Engineer: Which surface of the target, a YmaF-like protein from Bacillales, does this minibinder cover?
Target: MEIPVTGFVVNNNDSDSEHSHILYLTSWNGIPIHVHEFKGVTSFDVGHDHRYASKTEPAPSGVQHVHRYCTFTSVDNEHRHLIKGVTGPAIPLRGGGHFHCFEGCTTVSGAIPHTHEYSGKTGDALDC
Starting binder: LLYKIRFTLFYIDPESGERKTRTIEIKNFKSLEEAERVLKEKLQELAREARKKFGSDNGNIIAEVLPQN

Analyst: It covers an exposed strand edge and the neighboring loops. The binder's third strand pairs with the backbone of target Ile22, Tyr24, Thr26 and Trp28, while its helix lies over their side chains. All structures and binding effects here are computed, not measured.

Engineer: The first round changes binder Lys40 to Val, Arg48 to Met and Arg51 to Val. Lys40 hydrogen-bonds to target Tyr24, Arg48 grazes Met1 and Ile3, and Arg51 bonds to Trp28's backbone. What happens?

Analyst: The variant scores level with the start, which remains the incumbent. The valines keep the packing without the hydrogen bonds, so those bonds seem dispensable here.

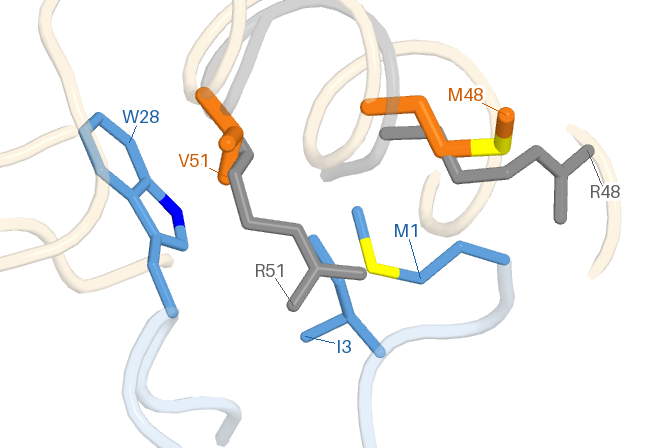
Binder Arg51 to Val and Arg48 to Met near target Met1, Ile3 and Trp28, with old side chains gray, new ones orange and target residues blue. Dashes in these pictures mark polar contacts in a single prediction; only those that persist from model to model count as bonds in the text.

Engineer: What about Arg51 to Tyr with Ile62 to Asn? Ile62 rests on target Leu25 and Pro58.

Analyst: The pair is disfavored by the calculation, and no reliable pose emerges. Asparagine may be too polar for that greasy patch, though tyrosine could share the blame.

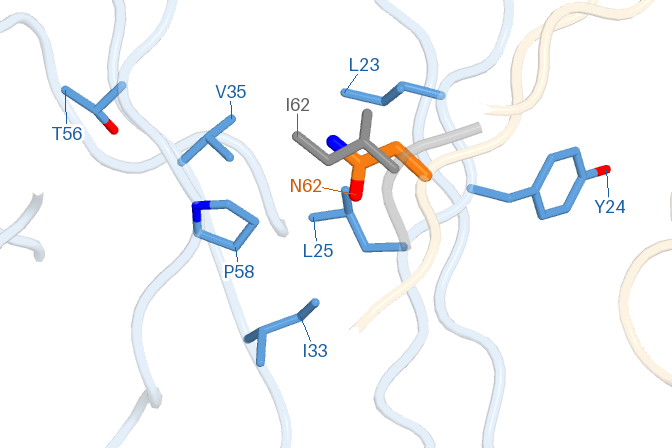
Ile62 to Asn near target Leu25 and Pro58.

Engineer: Next come Phe10 to Tyr, against target Glu57 and Pro58, and Ser56 to Pro, skimming target Trp28 and Asn29.

Analyst: Predicted binding is stronger, making this the incumbent. Both positions keep their contacts, and binder Arg6 gains a salt bridge to target Glu18. Proline may stiffen the loop, but neither change is tested alone.

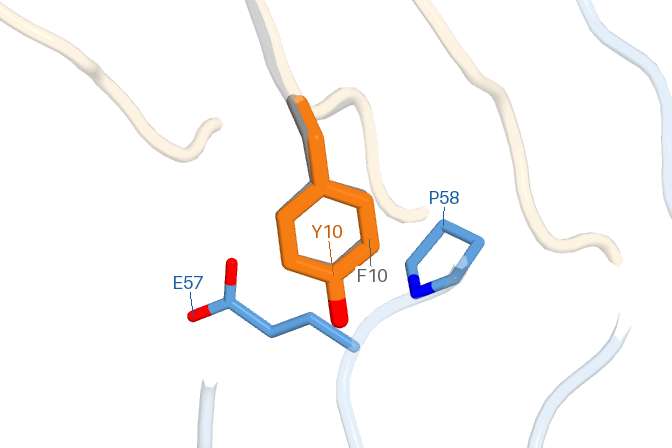
Phe10 to Tyr beside target Glu57 and Pro58.

Engineer: And Ala47 to Val, Ala63 to Ile and Glu64 to Arg? Ala47 touches target Ile3, Ala63 pairs with Tyr24, and Glu64 bonds to Ser20 and Lys55.

Analyst: That scores far below the incumbent, with no dependable pose. Arginine probably repels target Lys55, and the branched residues may crowd the interface.

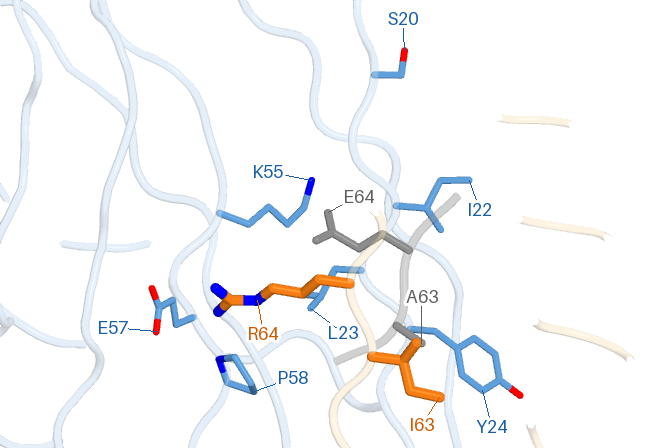
Glu64 to Arg and Ala63 to Ile near target Ser20, Tyr24 and Lys55.

Engineer: How do Tyr10 to Ile and Leu32 to Ile fare? Tyr10 lies on target Glu57 and Pro58, and Leu32 now meets His21.

Analyst: They are inferior by the score, and the placement is uncertain. A flat ring may suit target Pro58 better than a branched chain.

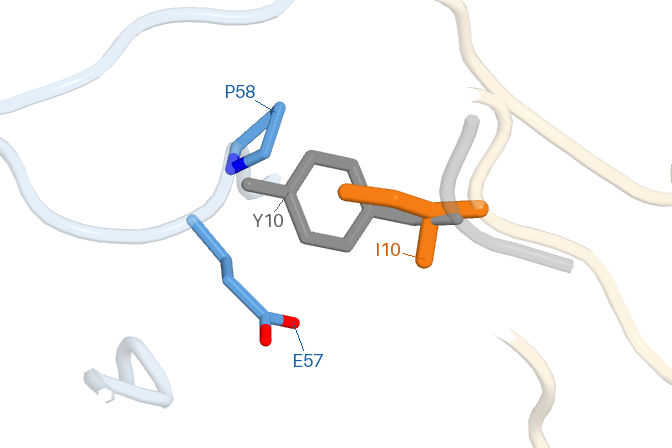
Tyr10 to Ile beside target Glu57 and Pro58.

Engineer: Consider Lys40 to Tyr, Arg48 to Val and Leu66 to Glu. Lys40 bonds to target Tyr24, Arg48 is peripheral, and Leu66 touches Ser20.

Analyst: This is predicted to bind worse. Tyr40 trades target Tyr24 for Val5, Glu66 moves to His21, and binder Arg6 loses its salt bridge. Perhaps the new acid sits too close to target Glu18.

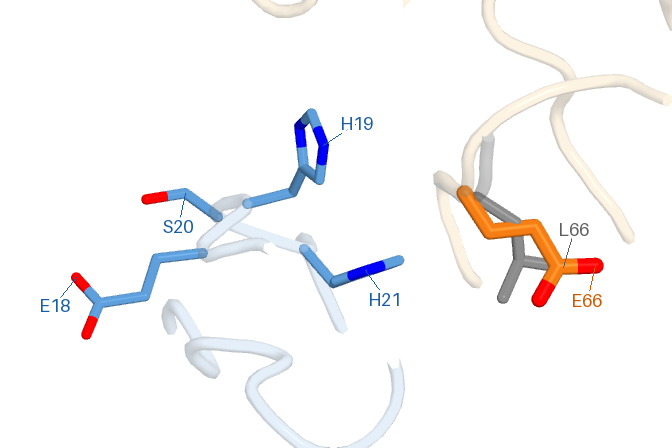
Leu66 to Glu near target Glu18, Ser20 and His21.

Engineer: What of Arg19 to Trp, Glu36 to Tyr and Ile62 to His? Arg19 is near target Arg68, Glu36 bonds to Tyr24, and Ile62 covers Leu25.

Analyst: The calculation strongly disfavors them and cannot settle on a pose. Removing the repulsion between arginines does not rescue the variant; the new rings may fit poorly.

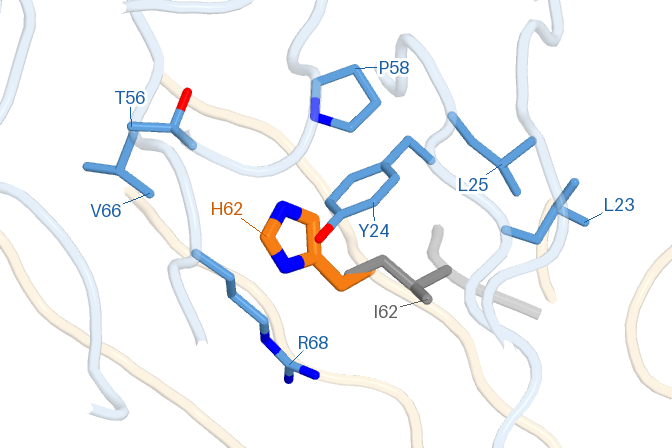
Ile62 to His near target Leu25 and Pro58.

Engineer: Take Leu32 to Asn, Arg51 to Val and Glu64 to Leu. These residues contact target His21, Trp28 and Lys55, respectively.

Analyst: The set scores below the incumbent. The binder shifts: Asn32 only brushes target Ser20, Leu64 meets Leu23, Glu57 and Pro58, and binder Arg6 swaps Glu18 for Glu57. Lost anchoring may explain the slide.

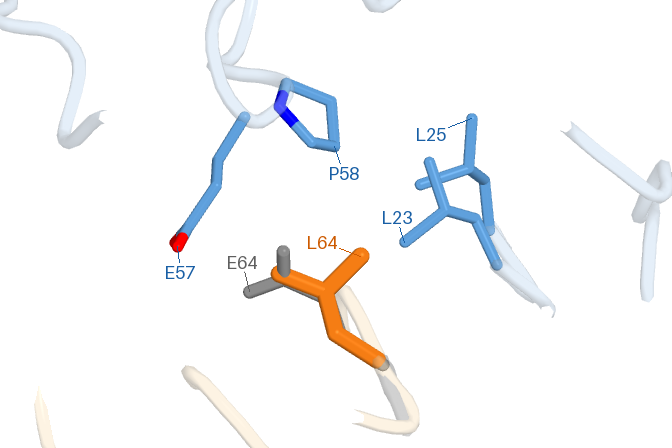
Glu64 to Leu near target Leu23, Glu57 and Pro58, with the old binder laid onto the new pose.

Engineer: Now Tyr3 to Val, Arg6 to Ile and Ala63 to Met? Tyr3 touches target His21, Arg6 bridges to Glu18, and Ala63 pairs with Tyr24.

Analyst: Predicted binding is weaker. Val3 and Ile6 make no lasting contact. Met63 keeps the pairing and presses on target Tyr24, possibly displacing binder Lys40, whose hydrogen bond disappears.

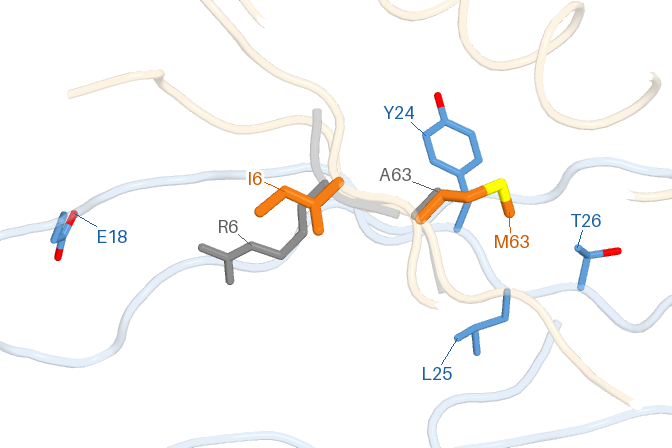
Ala63 to Met and Arg6 to Ile near target Tyr24 and Glu18.

Engineer: Suppose we change Glu36 to Phe, Phe54 to Gly and Gly59 to His. Glu36 lies on target Ile22 and Tyr24; the others hold Trp28.

Analyst: That is far inferior by the score, without a trustworthy pose. Losing both a hydrogen bond to target Tyr24 and a ring against Trp28 could explain it.

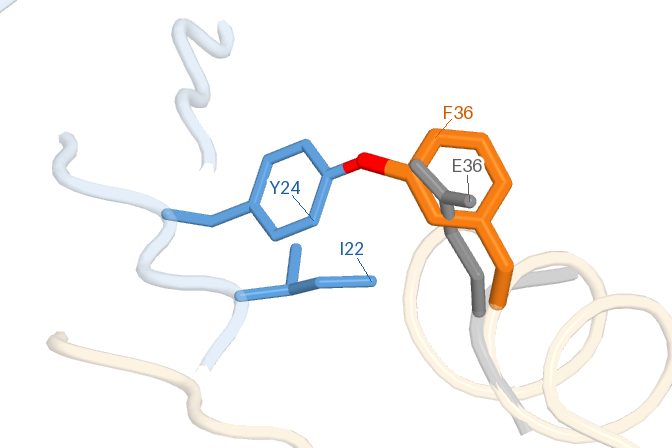
Glu36 to Phe beside target Ile22 and Tyr24.

Engineer: And Leu32 to Val, at target His21, with Gly59 to Ala, where the backbone pairs with target Trp28?

Analyst: Small as they are, these changes score far below the incumbent and leave the pose unresolved. Position 59 may need glycine's flexibility or lack of bulk, although valine's contribution is unknown.

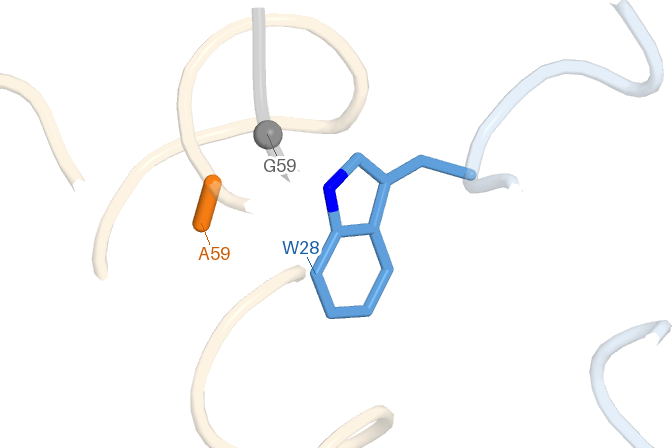
Gly59 to Ala beside target Trp28.

Engineer: The next round has Asn60 to Leu, Ile61 to Leu and Val65 to Asn. Asn60 touches target Ile33 and Pro58, while Ile61 and Val65 pair with Thr26 and Ile22.

Analyst: It is predicted to bind much worse, with no convincing placement. Isoleucine and valine favor strands, so replacing them plausibly loosens the pairing edge.

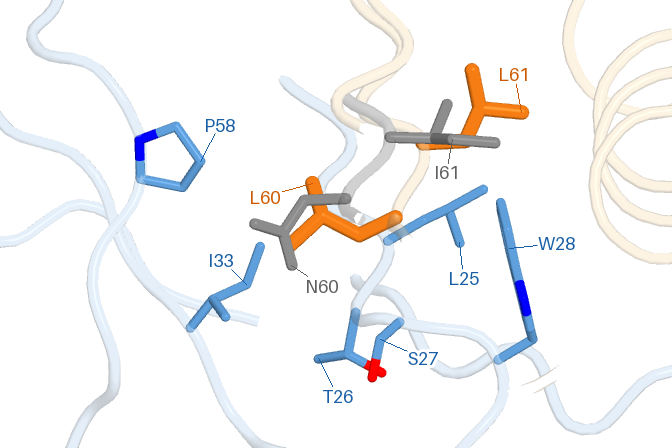
Asn60 to Leu and Ile61 to Leu near target Thr26, Trp28 and Ile33.

Engineer: How about Gly55 to Phe and Val65 to Lys? Gly55's backbone bonds to target Trp28, and Val65 sits against Ile22.

Analyst: Both together are heavily disfavored by the calculation, and the pose is doubtful. Lysine may bury a charge, while phenylalanine may distort the loop.

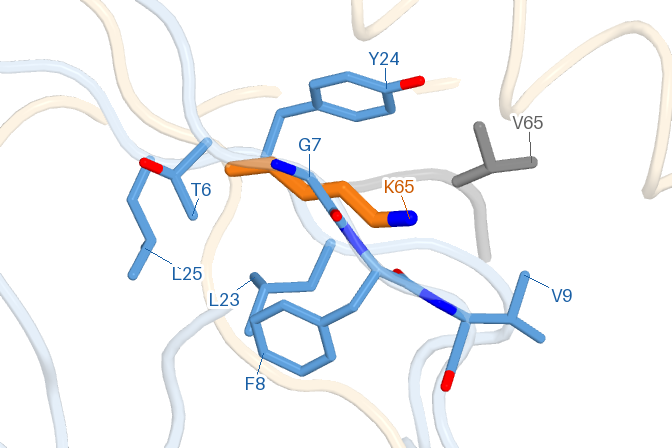
Val65 to Lys near target Phe8, Val9 and Leu23, with the variant laid onto the earlier pose.

Engineer: Then Glu36 to Tyr, Pro56 to Phe and Ile62 to Tyr? Glu36 bonds to target Tyr24, Pro56 skims Trp28, and Ile62 covers Leu25 and Pro58.

Analyst: Predicted binding is much weaker, with no clear pose. Rings at 36 and 62 again accompany a loss, perhaps through crowding.

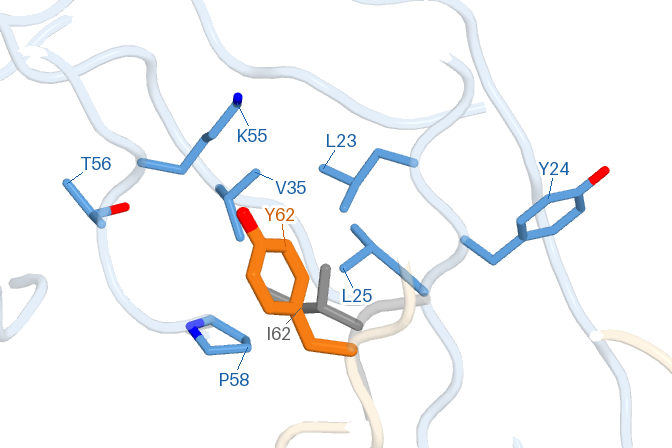
Ile62 to Tyr near target Leu23, Leu25 and Pro58.

Engineer: What follows from Ala50 to Gly, Asn60 to Ser and Ile62 to Met? Ala50 touches target Trp28, Asn60 Ile33 and Pro58, and Ile62 Leu25 and Pro58.

Analyst: This is far superior by the score and becomes the incumbent. Met62 reaches target Leu23, Leu25, Val35 and Lys55, while Gly50 and Ser60 make only light contact. Binder Pro56 and Asp57 engage target Asn29. Flexible methionine and smaller neighbors may allow closer seating, though the credit cannot be divided.

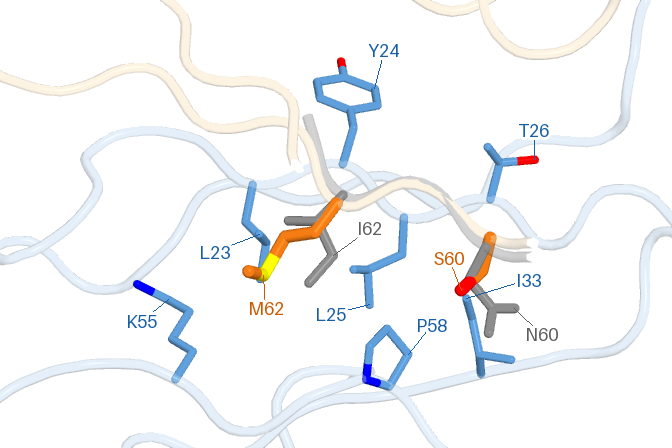
Ile62 to Met and Asn60 to Ser near target Leu23, Leu25, Ile33 and Lys55.

Engineer: From there, Ala47 to Gly, Arg48 to Ala and Glu64 to Leu? The first two lie by target Ile3; Glu64 bonds to Ser20 and Lys55.

Analyst: They score about the same, so the incumbent stays. Gly47 and Ala48 graze target Ile3, and Leu64 lies against Leu23 and Lys55. Hydrophobic contact may compensate for the salt bridge.

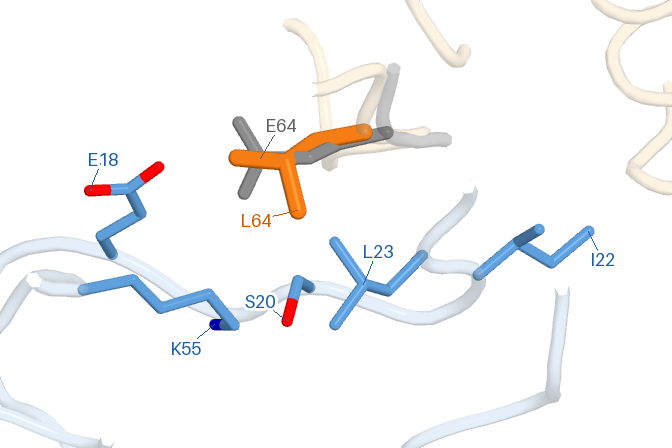
Glu64 to Leu near target Ser20, Leu23 and Lys55.

Engineer: What about Leu43 to Ile, Pro56 to Ser and Ser60 to Asn? Leu43 covers target Val5 and Thr26, Pro56 meets Asn29, and Ser60 brushes Ser27 and Ile33.

Analyst: The variant is predicted to bind far worse. Ile43 keeps its partners, Ser56 retains only the backbone bond, and Asn60 presses on target Ile33 and Pro58. Binder Val65 loses its pairing with target Ile22, hinting that the strand sits less well.

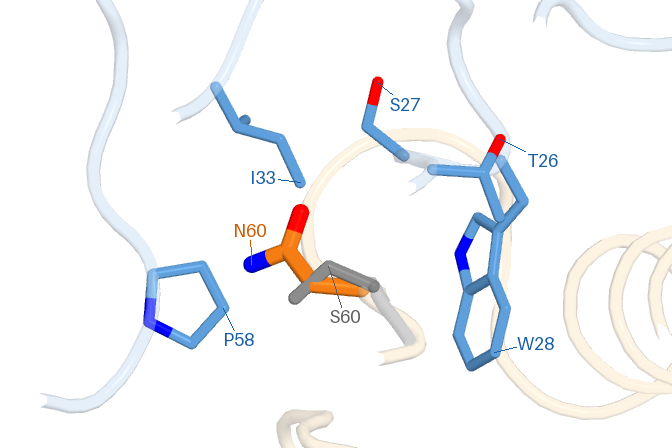
Ser60 to Asn near target Ser27, Ile33 and Pro58.

Engineer: And Lys40 to Tyr, Arg51 to Met and Asn58 to Leu? Lys40 bonds to target Tyr24, Arg51 bonds to Trp28, and Asn58 grazes Trp28.

Analyst: These score below the incumbent. Tyr40 and Met51 pack without hydrogen bonds, and Leu58 reaches target Ile31 and Pro60. Binder Pro56 and Asp57 loosen from target Asn29, which may matter more, since the first round tolerates losing those bonds.

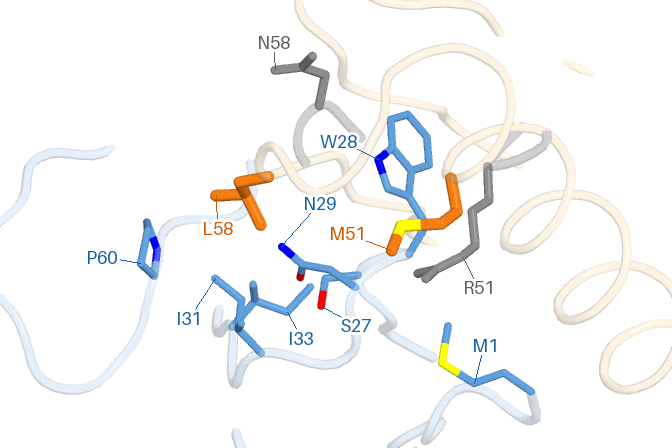
Arg51 to Met and Asn58 to Leu near target Trp28, Asn29, Ile31 and Pro60.

Engineer: Now Leu32 to Glu, Ala47 to Glu and Pro67 to Leu? Leu32 touches target His21 and Ile22, Ala47 Ile3, and Pro67 His21.

Analyst: The calculation favors this set, our new incumbent. Glu32 hydrogen-bonds to target His21, Glu47 bonds to Thr26 and lies against Trp28, and Leu67 stays on His21. The new bonds plausibly outweigh contacts lost with target Glu2, Ile3 and Val5.

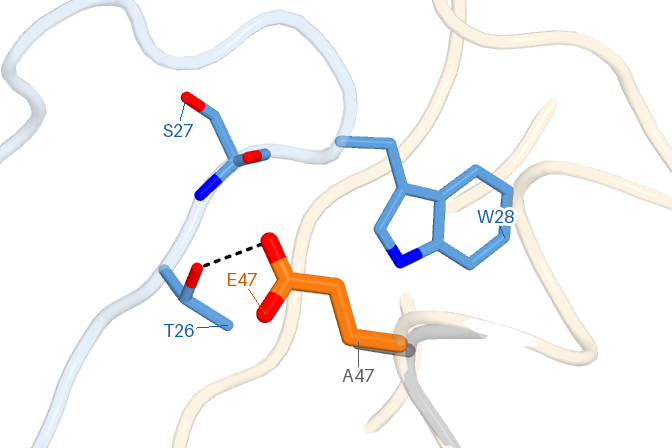
Ala47 to Glu near target Thr26 and Trp28, with the old binder laid onto the new pose.

Engineer: Which design is best overall?

Analyst: That one, scoring far above the start with a confidently predicted interface. It carries Tyr10, Glu32, Glu47, Gly50, Pro56, Ser60, Met62 and Leu67.
Final binder: LLYKIRFTLYYIDPESGERKTRTIEIKNFKSEEEAERVLKEKLQELEREGRKKFGPDNGSIMAEVLLQN

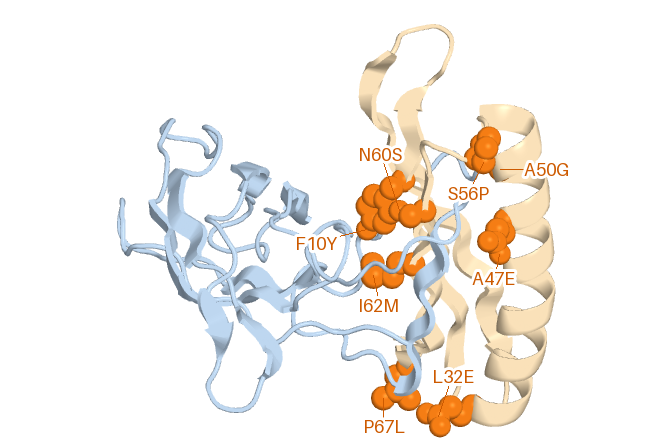
The final complex, target pale blue and binder pale orange, with side chains that differ from the start as orange spheres.

Engineer: So what does this target want?

Analyst: The predictions favor a binder strand paired along target His21 to Trp28, with glycine at 59, small residues at 60 and 63, branched hydrophobics at 61 and 65, and methionine at 62 reaching target Leu23, Leu25 and Val35. Binder Tyr11, Phe54 and Ile61 surround target Trp28, Pro56 meets Asn29, and Tyr10 covers Pro58. Glutamates at 32, 36 and 47 bond to target His21, Tyr24 and Thr26, while binder Arg6 complements target Glu18.

Variants with rings at 36 or 62, more bulk at 59 or 63, or polar residues at 65 are disfavored. Because changes always come in groups, these preferences remain inferences.